Designing a nanobody against a Bacillota N-acetyltransferase domain-containing protein

The target, an N-acetyltransferase domain-containing protein from Bacillota: MQISNKDILIRRATQHDATLLTTWWNDGKIMAHAGFPHGIHTSVEEVIQQLITDNKKRLIIEYQHQPIGEMCYFSHSSHCVEIGIKICVLNLQNHGLGKQALKLLISYLFSKGYKRIILSTDLSNKRAQHVYETLGFQIYDIQHDYWQDPQGQMHSAIFYELFPSTFISTKKL

The starting binder, a 115-residue nanobody: EVQLVESGGGLVQTGDSLRLSCAASGSTILGFNPAWFRQAPGKQRELVARVASFFMDIYADFAKVRFTISRDTAKQTVYLQMSSLRPEDTAVYYCAVARLGQEYWGQGTQVTVSS

Co-folded model of the target and the binder:
């Protein structure tokens, strides 16, 4: 699939993206919000295998024809889908590109007949929480001390859900 | 409370594939971090694979490339697909999930790989 607006294109990740994804996943600054402040120490071969065997639909976000981040979605049922997003080019964060990419993917998934979109983020990630809430996501669970990162730090997670009736798809893209 | 029951273990030959299943009941696994662990006789229990975040699965070095963790939310089931099995993979395999600082464990399923 390939979806776009004026500025953003979202496409399926392929094995041709494996070197780029390896670079991003090994970068601690990029991966810090995921609990890996030193990266995950993976290889291109391991990333290729994950792309082949993964049951998630992995996507690349492009801005001005350059990959800037990734998204995923995973179908839990014919009605419920989980999504994730990460803007990996750090100087492009906080410029509204993530919100634009989310609106595109959300609109696509609802057009495919999904009735519920879910996601989660770290409870400390207030910026992501704000973005999701401006799109109409509503909290359905909070899990304190949800998981422990490799440094021994406990992380809490906040879980959001969105329905077609609550999706705020304003033109303020 | 979440209850976990592993299945799919057994006696197999070197080079075989095997899929382990972990059925969850008592709650949905949608908000949990599922994992597989194993324990060989006389050894410490060790991580095999974990769903660490939506973007990332973590594998032990011995499991990279050969093993895949996955889930089927409709069936409330977590899977471990194992391929190219070796005698050193012989162990009891445990399913685990974590929520609210608590870990839930299954009773384990035996995998025996003969040469």
């Amino acid at each position: 699939m390939q979806i776009s607006n004026k500025d953003i294109l979202i496409r399926r990740a392929t094995q041709h993206d494996a070197t780029l994804l390896t670079t991003w996943w090994n970068d601690g600054k990029i991966m810090a919000h995921a609990g890996f402040p030193h990266g995950i120490h993976t290889s291109v071969e391991e990333v290729i295998q994950q792309l082949i065997t993964d049951n998630k639909k992995r996507l690349i976000i492009e801005y001005q024809h350059q990959p800037i981040g990734e998204m995923c979605y995973f179908s839990h049922s014919s009605h419920c889908v989980e999504i994730g997003i990460k803007i990996c080019v750090l100087n492009l964060q906080n410029h509204g590109l993530g919100k634009q990419a989310l609106k595109l993917l959300i609109s696509y998934l609802f057009s495919k007949g999904y009735k519920r979109i879910i996601l989660s983020t770290d409870l400390s990630n207030k910026r992501a929480q704000h973005v999701y809430e401006t799109l109409g996501f509503q909290i359905y669970d909070i899990q304190h001390d949800y998981w422990q990162d490799p440094q021994g730090q406990m992380h809490s997670a906040i879980f959001y859900e969105l329905f077609p009736s609550t999706f705020i798809s304003t033109k303020k893209l | 409370e979440v209850q976990l029951v592993e299945s799919g273990g057994g006696l197999v030959q070197t080079g075989d594939s095997l899929r382990l299943s972990c059925a969850a009941s008592g709650s949905t696994i949608l908000g949990f971090n599922p994992a597989w662990f194993r324990q060989a006789p006389g050894k410490q229990r060790e991580l095999v694979a974990r769903v660490a975040s939506f973007f990332m699965d973590i594998y032990a070095d011995f499991a990279k490339v050969r093993f895949t963790i996955s889930r089927d939310t409709a069936k409330q089931t977590v899977y471990l697909q194992m391929s190219s099995l070796r005698p050193e993979d012989t162990a009891v395999y445990y399913c685990a999930v974590a929520r609210l600082g608590q870990e839930y464990w299954g009773q384990g399923t035996q995998v025996t790989v003969s040469s």

The site spans several target strands and their neighboring loops and helices. In the binder's CDR2 loop, Phe54 and Phe55 lie against the strands around target Cys72 and Gly84, while Met56 meets target Trp25, Met31 and Ile40. CDR1 reaches target His76 and Tyr146, and CDR3 touches target Asp145. Numbering is sequential along each chain and follows no antibody scheme.

All structures and outcomes here are computed rather than measured, so read any effect on binding as a prediction. Each trial edits the binder and is compared with the baseline, the best design so far.

What does Gly31→His/Phe54→Asp/Gly101→Ser do? The result is inferior by the score. No reliable pose emerges, so there are no new contacts to inspect. Binder Phe54 had rested against target Cys72, Phe74 and Glu82, and an aspartate might both lose that packing and repel the glutamate. Replacing the flexible glycines could also matter.

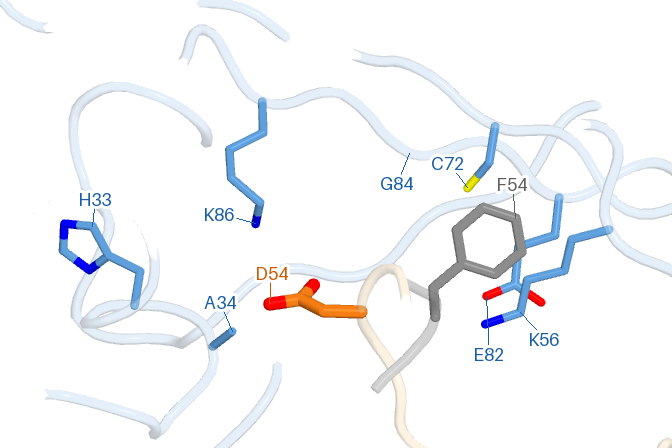
Phe54→Asp near target Lys56, Cys72 and Glu82, with the old side chain in gray, the new one in orange and target residues in blue. In every panel, a dashed line is a polar contact in that particular model; the discussion ignores those that don't recur across predictions.

How does Asn33→Leu/Arg99→Ser fare? It is about level with the baseline by the score and is not kept. Binder Leu33 still lies against target Tyr146 but gives up the asparagine's hydrogen bond, which suggests that bond is dispensable. Binder position 99 only grazes target Gln143 with either side chain.

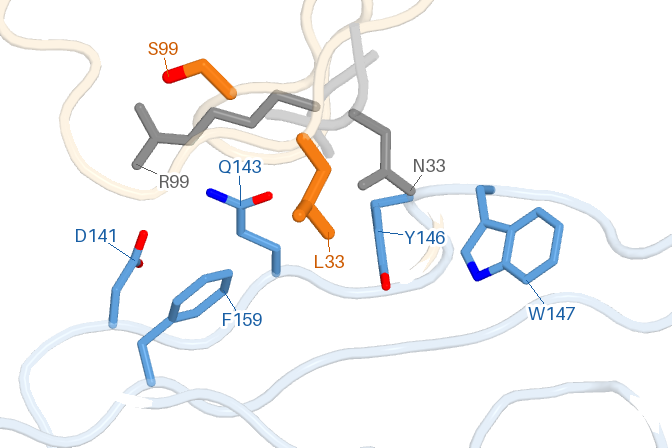
Asn33→Leu/Arg99→Ser, with target Gln143, Tyr146 and Phe159.

What comes of Phe54→Arg/Arg99→Thr? By the score, this pair is inferior, and the binder cannot be placed with confidence. Binder Arg99 had little contact to lose, so suspicion falls on the charge introduced where Phe54 covered the target strands, though the trial does not separate the edits.

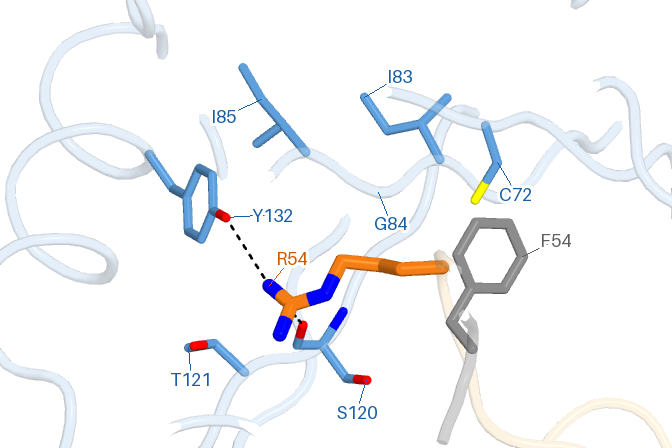
Phe54→Arg, with target Cys72, Ile83, Gly84 and Ser120.

Does Phe54→Leu/Phe55→Tyr make a difference? The score is essentially unchanged, and the starting design remains the baseline. Binder Leu54 covers less of the strands but makes a backbone hydrogen bond to target Lys56. Binder Tyr55 retains the ring's packing and adds hydrogen bonds to the target backbone at Glu70, Gly84, Ile85 and Lys86. Such bonds may only repay the cost of taking a hydroxyl out of water.

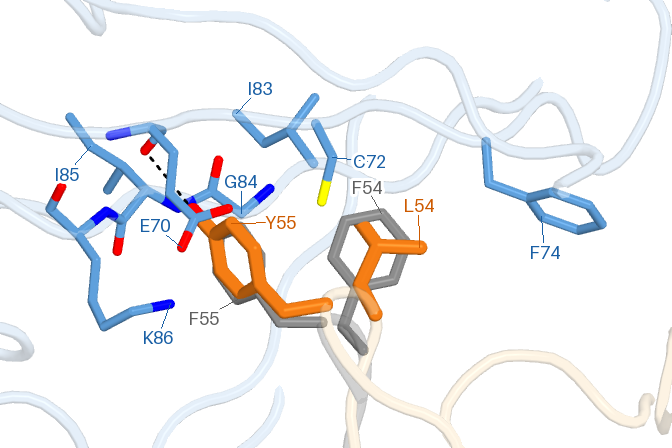
Phe54→Leu/Phe55→Tyr, with target Glu70, Cys72, Gly84 and Lys86.

What happens with Phe55→Leu/Ala98→Arg? This design is far superior by the score, and both edits enter the baseline. Binder Leu55 keeps the backbone hydrogen bond to target Arg58, while its packing narrows to target Cys72. Where binder Ala98 hardly reached target Tyr146, arginine lies against both it and Met154. Binder Lys64 and Leu100 also gain hydrogen bonds to target His41 and Gln143, respectively. An easier fit at 55, a longer reach at 98, or both could explain the gain.

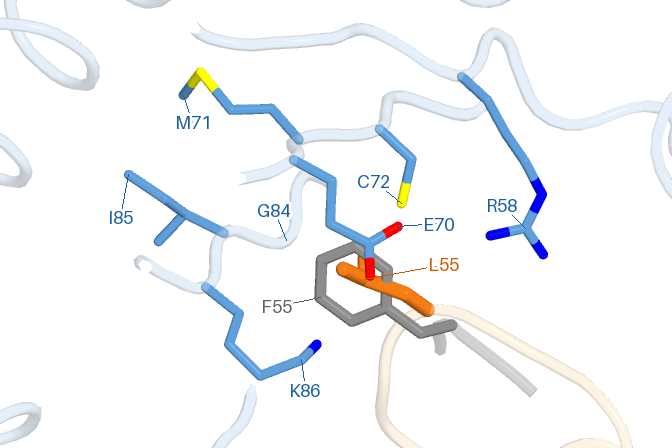
Phe55→Leu, with target Arg58, Glu70, Cys72 and Ile85.

Where does Phe54→Ala/Gly101→Asn land? It roughly ties the baseline by the score and is set aside. In this baseline, binder Phe54 touches only target Ala34; alanine instead meets target Glu82 and forms a backbone hydrogen bond to target Lys56. Binder Asn101 rests on target His144, which glycine only skimmed. The large ring at 54 appears unnecessary.

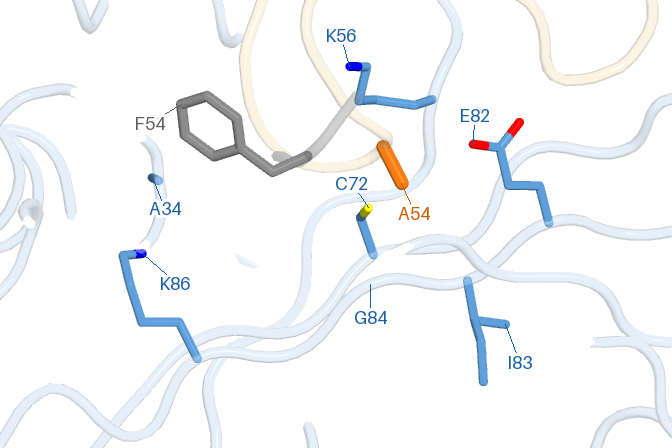
Phe54→Ala, with target Ala34, Lys56 and Glu82.

And what of Asn33→Leu/Phe54→Ala/Gly101→Asn? It is superior by the score, and all three edits carry forward. The pose shifts, and binder position 33 extends its packing from target Tyr146 to Gln143 and Phe159 as well. Binder Ala54 makes backbone hydrogen bonds to target Lys56 and Glu82, and binder Asn101 bonds to target Gln143 and His144.

Only Leu33 distinguishes this binder from the previous trial's, so it earns credit here, plausibly because a nonpolar side chain suits the target's aromatic rings. Its earlier appearance brought no net gain, so the benefit seems to depend on context.

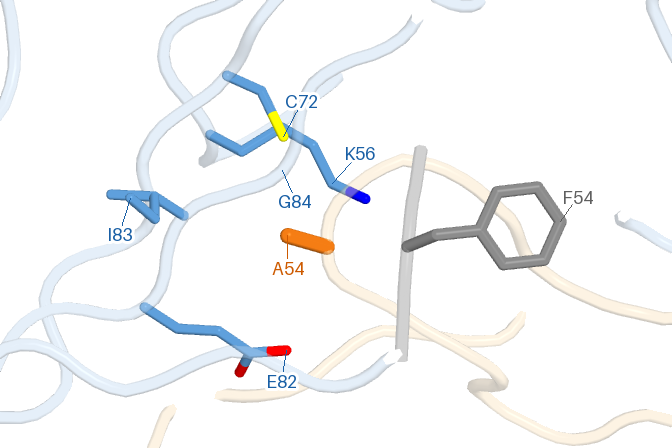
Phe54→Ala near target Lys56, Glu82 and Ile83, with the old binder laid onto the new pose.

What does Phe32→Ala/Ala52→Val bring? The score marks it as inferior. Binder Phe32 had leaned on target Tyr140, whereas alanine finds no lasting contact. Binder Val52 reaches target Trp147, where alanine only brushed Ser120 and Tyr146. Losing the ring may outweigh that gain, or the branched valine may carry its own cost.

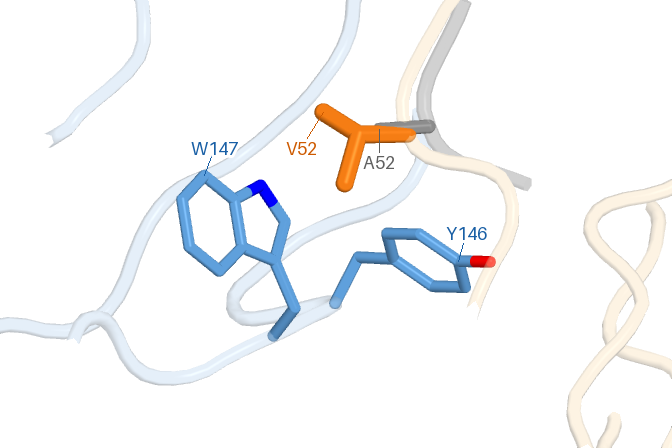
Ala52→Val, with target Tyr146 and Trp147.

How does Phe32→Tyr/Ser53→Asn/Arg98→Lys compare? It comes out about even by the score, so the baseline stands. Binder Tyr32 adds target Asp141 to the existing Tyr140 contact, and binder position 53 stays marginal. Binder Lys98 still meets target Gln143 but lacks arginine's packing against target Tyr146 and its hydrogen bond to the His144 backbone. Gains and losses may cancel.

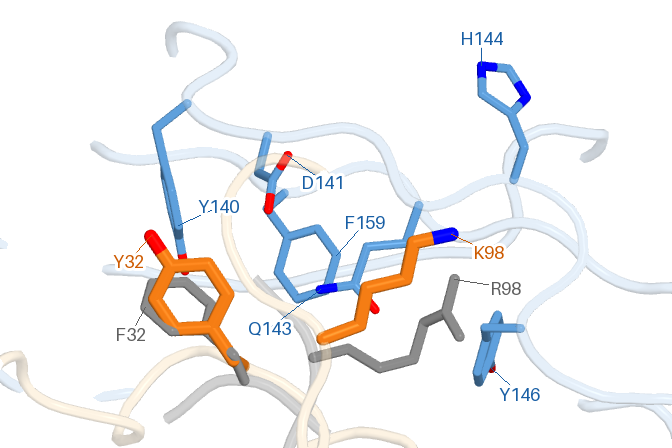
Phe32→Tyr/Arg98→Lys, with target Tyr140, Asp141, Gln143 and Tyr146.

What follows from Phe32→Tyr/Ile58→Phe? Superior by the score, this design becomes the baseline. Binder Tyr32 spreads from target Tyr140 onto Asp141 and Phe159, and the backbone of binder Gly31 gains a hydrogen bond to target Tyr140. Binder Phe58 reaches target Phe36 and Pro150 along with Trp147, isoleucine's only partner. Aromatic and proline rings make good neighbors for phenylalanine, although neither edit is tested alone.

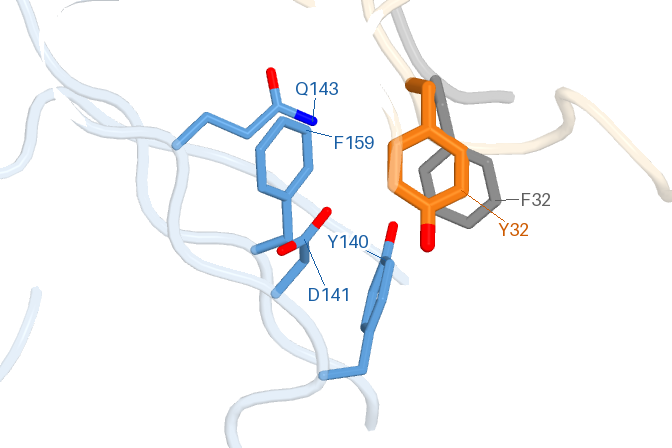
Phe32→Tyr, with target Tyr140, Asp141 and Phe159.

What is the effect of Leu33→Ser/Leu55→Asn? The pair is far inferior by the score. Binder Ser33 keeps target Tyr146 but loses Phe159. Binder Leu55 by now nestles among target Glu70, Met71, Cys72, Gly84 and Ile85, of which asparagine retains only Cys72 and Gly84. Both edits put polar groups where leucine provided nonpolar packing, a likely reason for the drop.

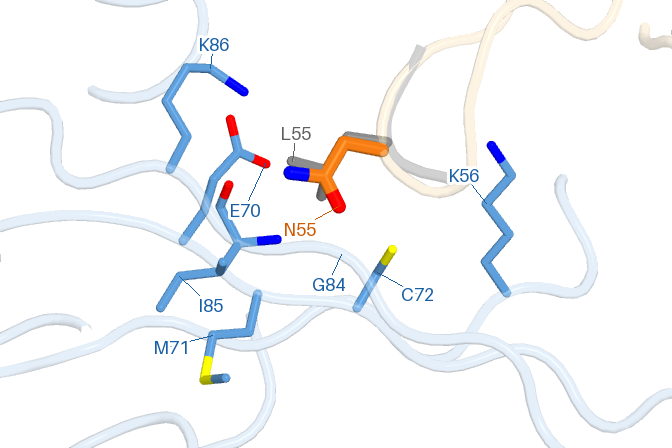
Leu55→Asn, with target Glu70, Met71, Cys72, Gly84 and Ile85.

How does Gly31→Val/Phe58→Leu turn out? It is inferior to the baseline by the score. Binder Val31 keeps the backbone bond to target Tyr140 and adds contact with target His76 and Ile118. Binder Leu58 holds on to target Phe36 and Trp147 but loses Pro150. The missing ring may be the cost, or valine may strain a loop shape that suits glycine.

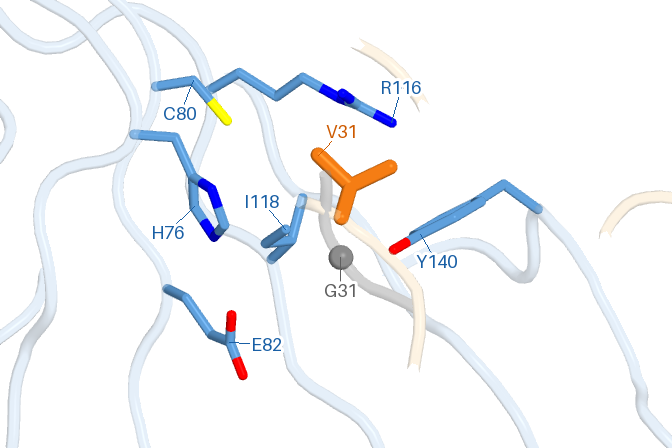
Gly31→Val, with target His76, Ile118 and Tyr140.

What about Ala54→Phe/Asn101→Phe? By the score it is far inferior, and it yields no trustworthy pose, so contacts cannot explain the result. In the baseline, binder Ala54 sits against target Glu82, while binder Asn101 no longer has a stable partner. The starting binder accommodated Phe54, so perhaps the shifted pose leaves less room, or the ring at 101 disturbs CDR3.

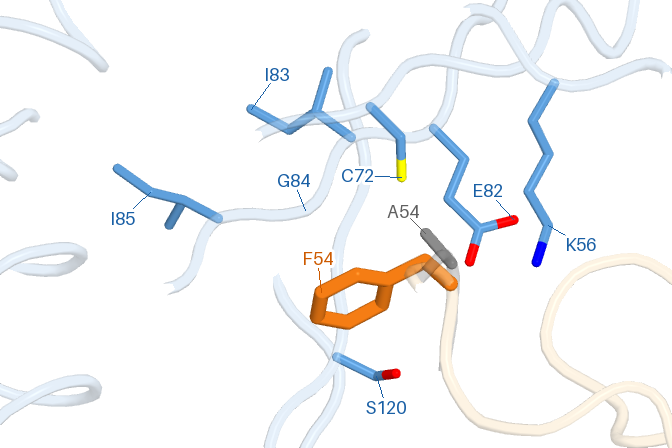
Ala54→Phe, with target Lys56, Cys72, Glu82 and Ile83.

Where does Tyr32→Asn/Leu55→His leave the design? It ends up inferior by a wide margin in the score. Binder Asn32 loses the tyrosine's hold on target Tyr140, Asp141 and Phe159. Binder His55 forms hydrogen bonds to target Glu70 and Lys86, but gives up target Met71, Ile85 and the backbone bond to Arg58. The new polar contacts apparently cannot make up for the combined losses.

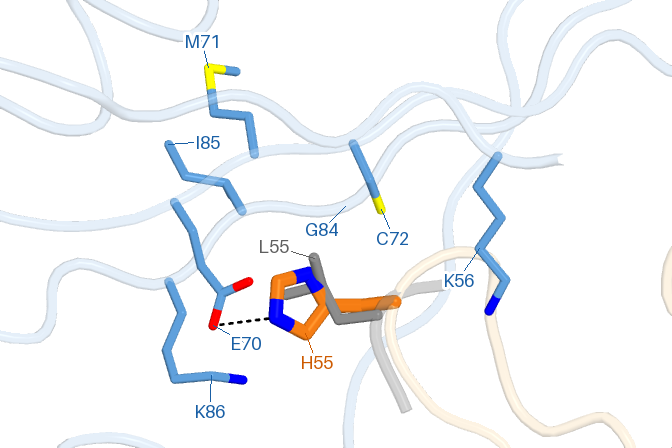
Leu55→His, with target Glu70, Cys72, Gly84 and Lys86.

How does Leu30→Val/Leu33→Ile/Leu55→Val perform? It proves far inferior by the score. Binder Val30 still touches target His76, binder Ile33 keeps leucine's partners and adds target Gln143, and binder Val55 loses target Met71. Nearby, binder Gly31 and Tyr32 both let go of target Tyr140. The modest changes at the edited positions hardly explain so large a drop. Each new side chain branches next to the backbone, which may reshape the loops.

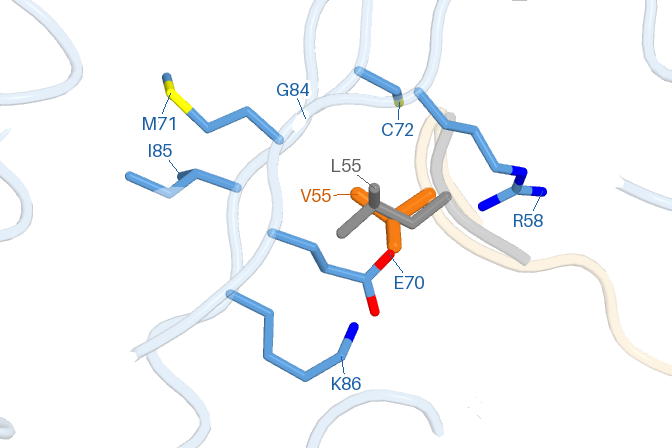
Leu55→Val, with target Arg58, Met71, Cys72 and Ile85.

What results from Tyr32→Ile/Arg99→Tyr? The design is inferior by the score. Binder Ile32 touches target Gln143 in place of Tyr140, Asp141 and Phe159, and binder Gly31 loses its backbone bond to target Tyr140. Binder position 99 stays at the fringe either way, so the lost ring at 32 is the likelier cause.

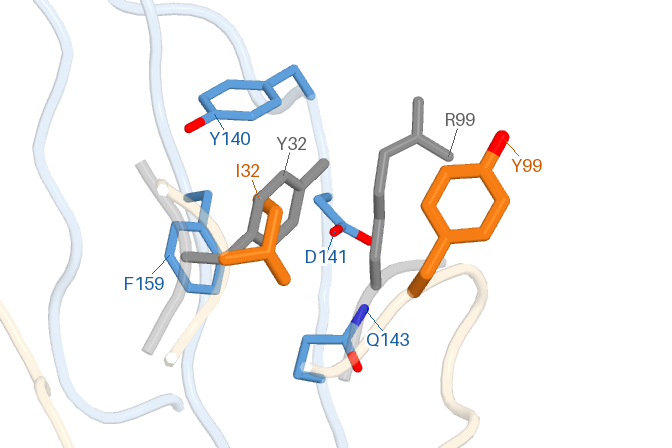
Tyr32→Ile/Arg99→Tyr, with target Tyr140, Asp141, Gln143 and Phe159.

The best design overall carries Phe32→Tyr/Asn33→Leu/Phe54→Ala/Phe55→Leu/Ile58→Phe/Ala98→Arg/Gly101→Asn. It is far superior to the start by the score, and its interface is predicted with confidence.

Its sequence: EVQLVESGGGLVQTGDSLRLSCAASGSTILGYLPAWFRQAPGKQRELVARVASALMDFYADFAKVRFTISRDTAKQTVYLQMSSLRPEDTAVYYCAVRRLNQEYWGQGTQVTVSS

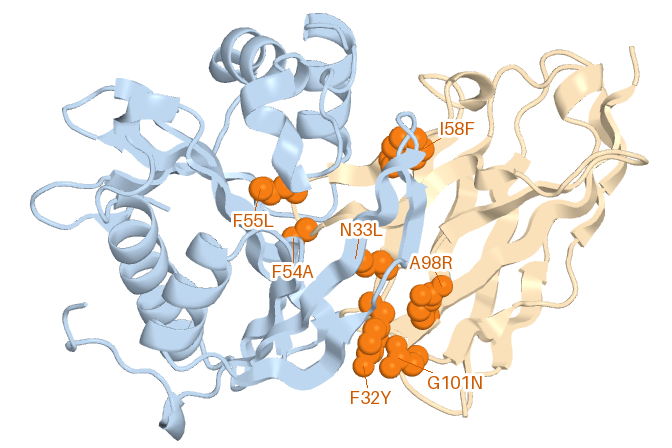
The whole final complex, with the target in pale blue, the binder in pale orange and the side chains that differ from the start as orange spheres.

Against this target, the predictions favor well-fitted nonpolar packing from CDR2. That means leucine at binder position 55, against the strands around target Cys72 and Gly84, and phenylalanine at 58, among target Phe36, Trp147 and Pro150. A small alanine suffices at binder position 54, beside target Glu82. Binder Met56 covers the patch around target Trp25, and binder Arg71 forms a salt bridge with target Glu82, though neither is varied.

In the binder's other loops, they favor an aromatic ring at 32 against target Tyr140, leucine at 33 against target Tyr146 and Phe159, and arginine at 98 reaching target Gln143, His144 and Tyr146. Glycine is the safer choice at binder position 31, while 99 and 101 make little contact in the final model.

Because the edits come in groups, most of these preferences are inferences. With that caution, the predictions favor avoiding charge at binder position 54, or renewed bulk there in the final pose; asparagine, histidine or valine at 55; serine at 33; and loss of the rings at 32 and 58. They give little reason to trade established packing for extra hydrogen bonds.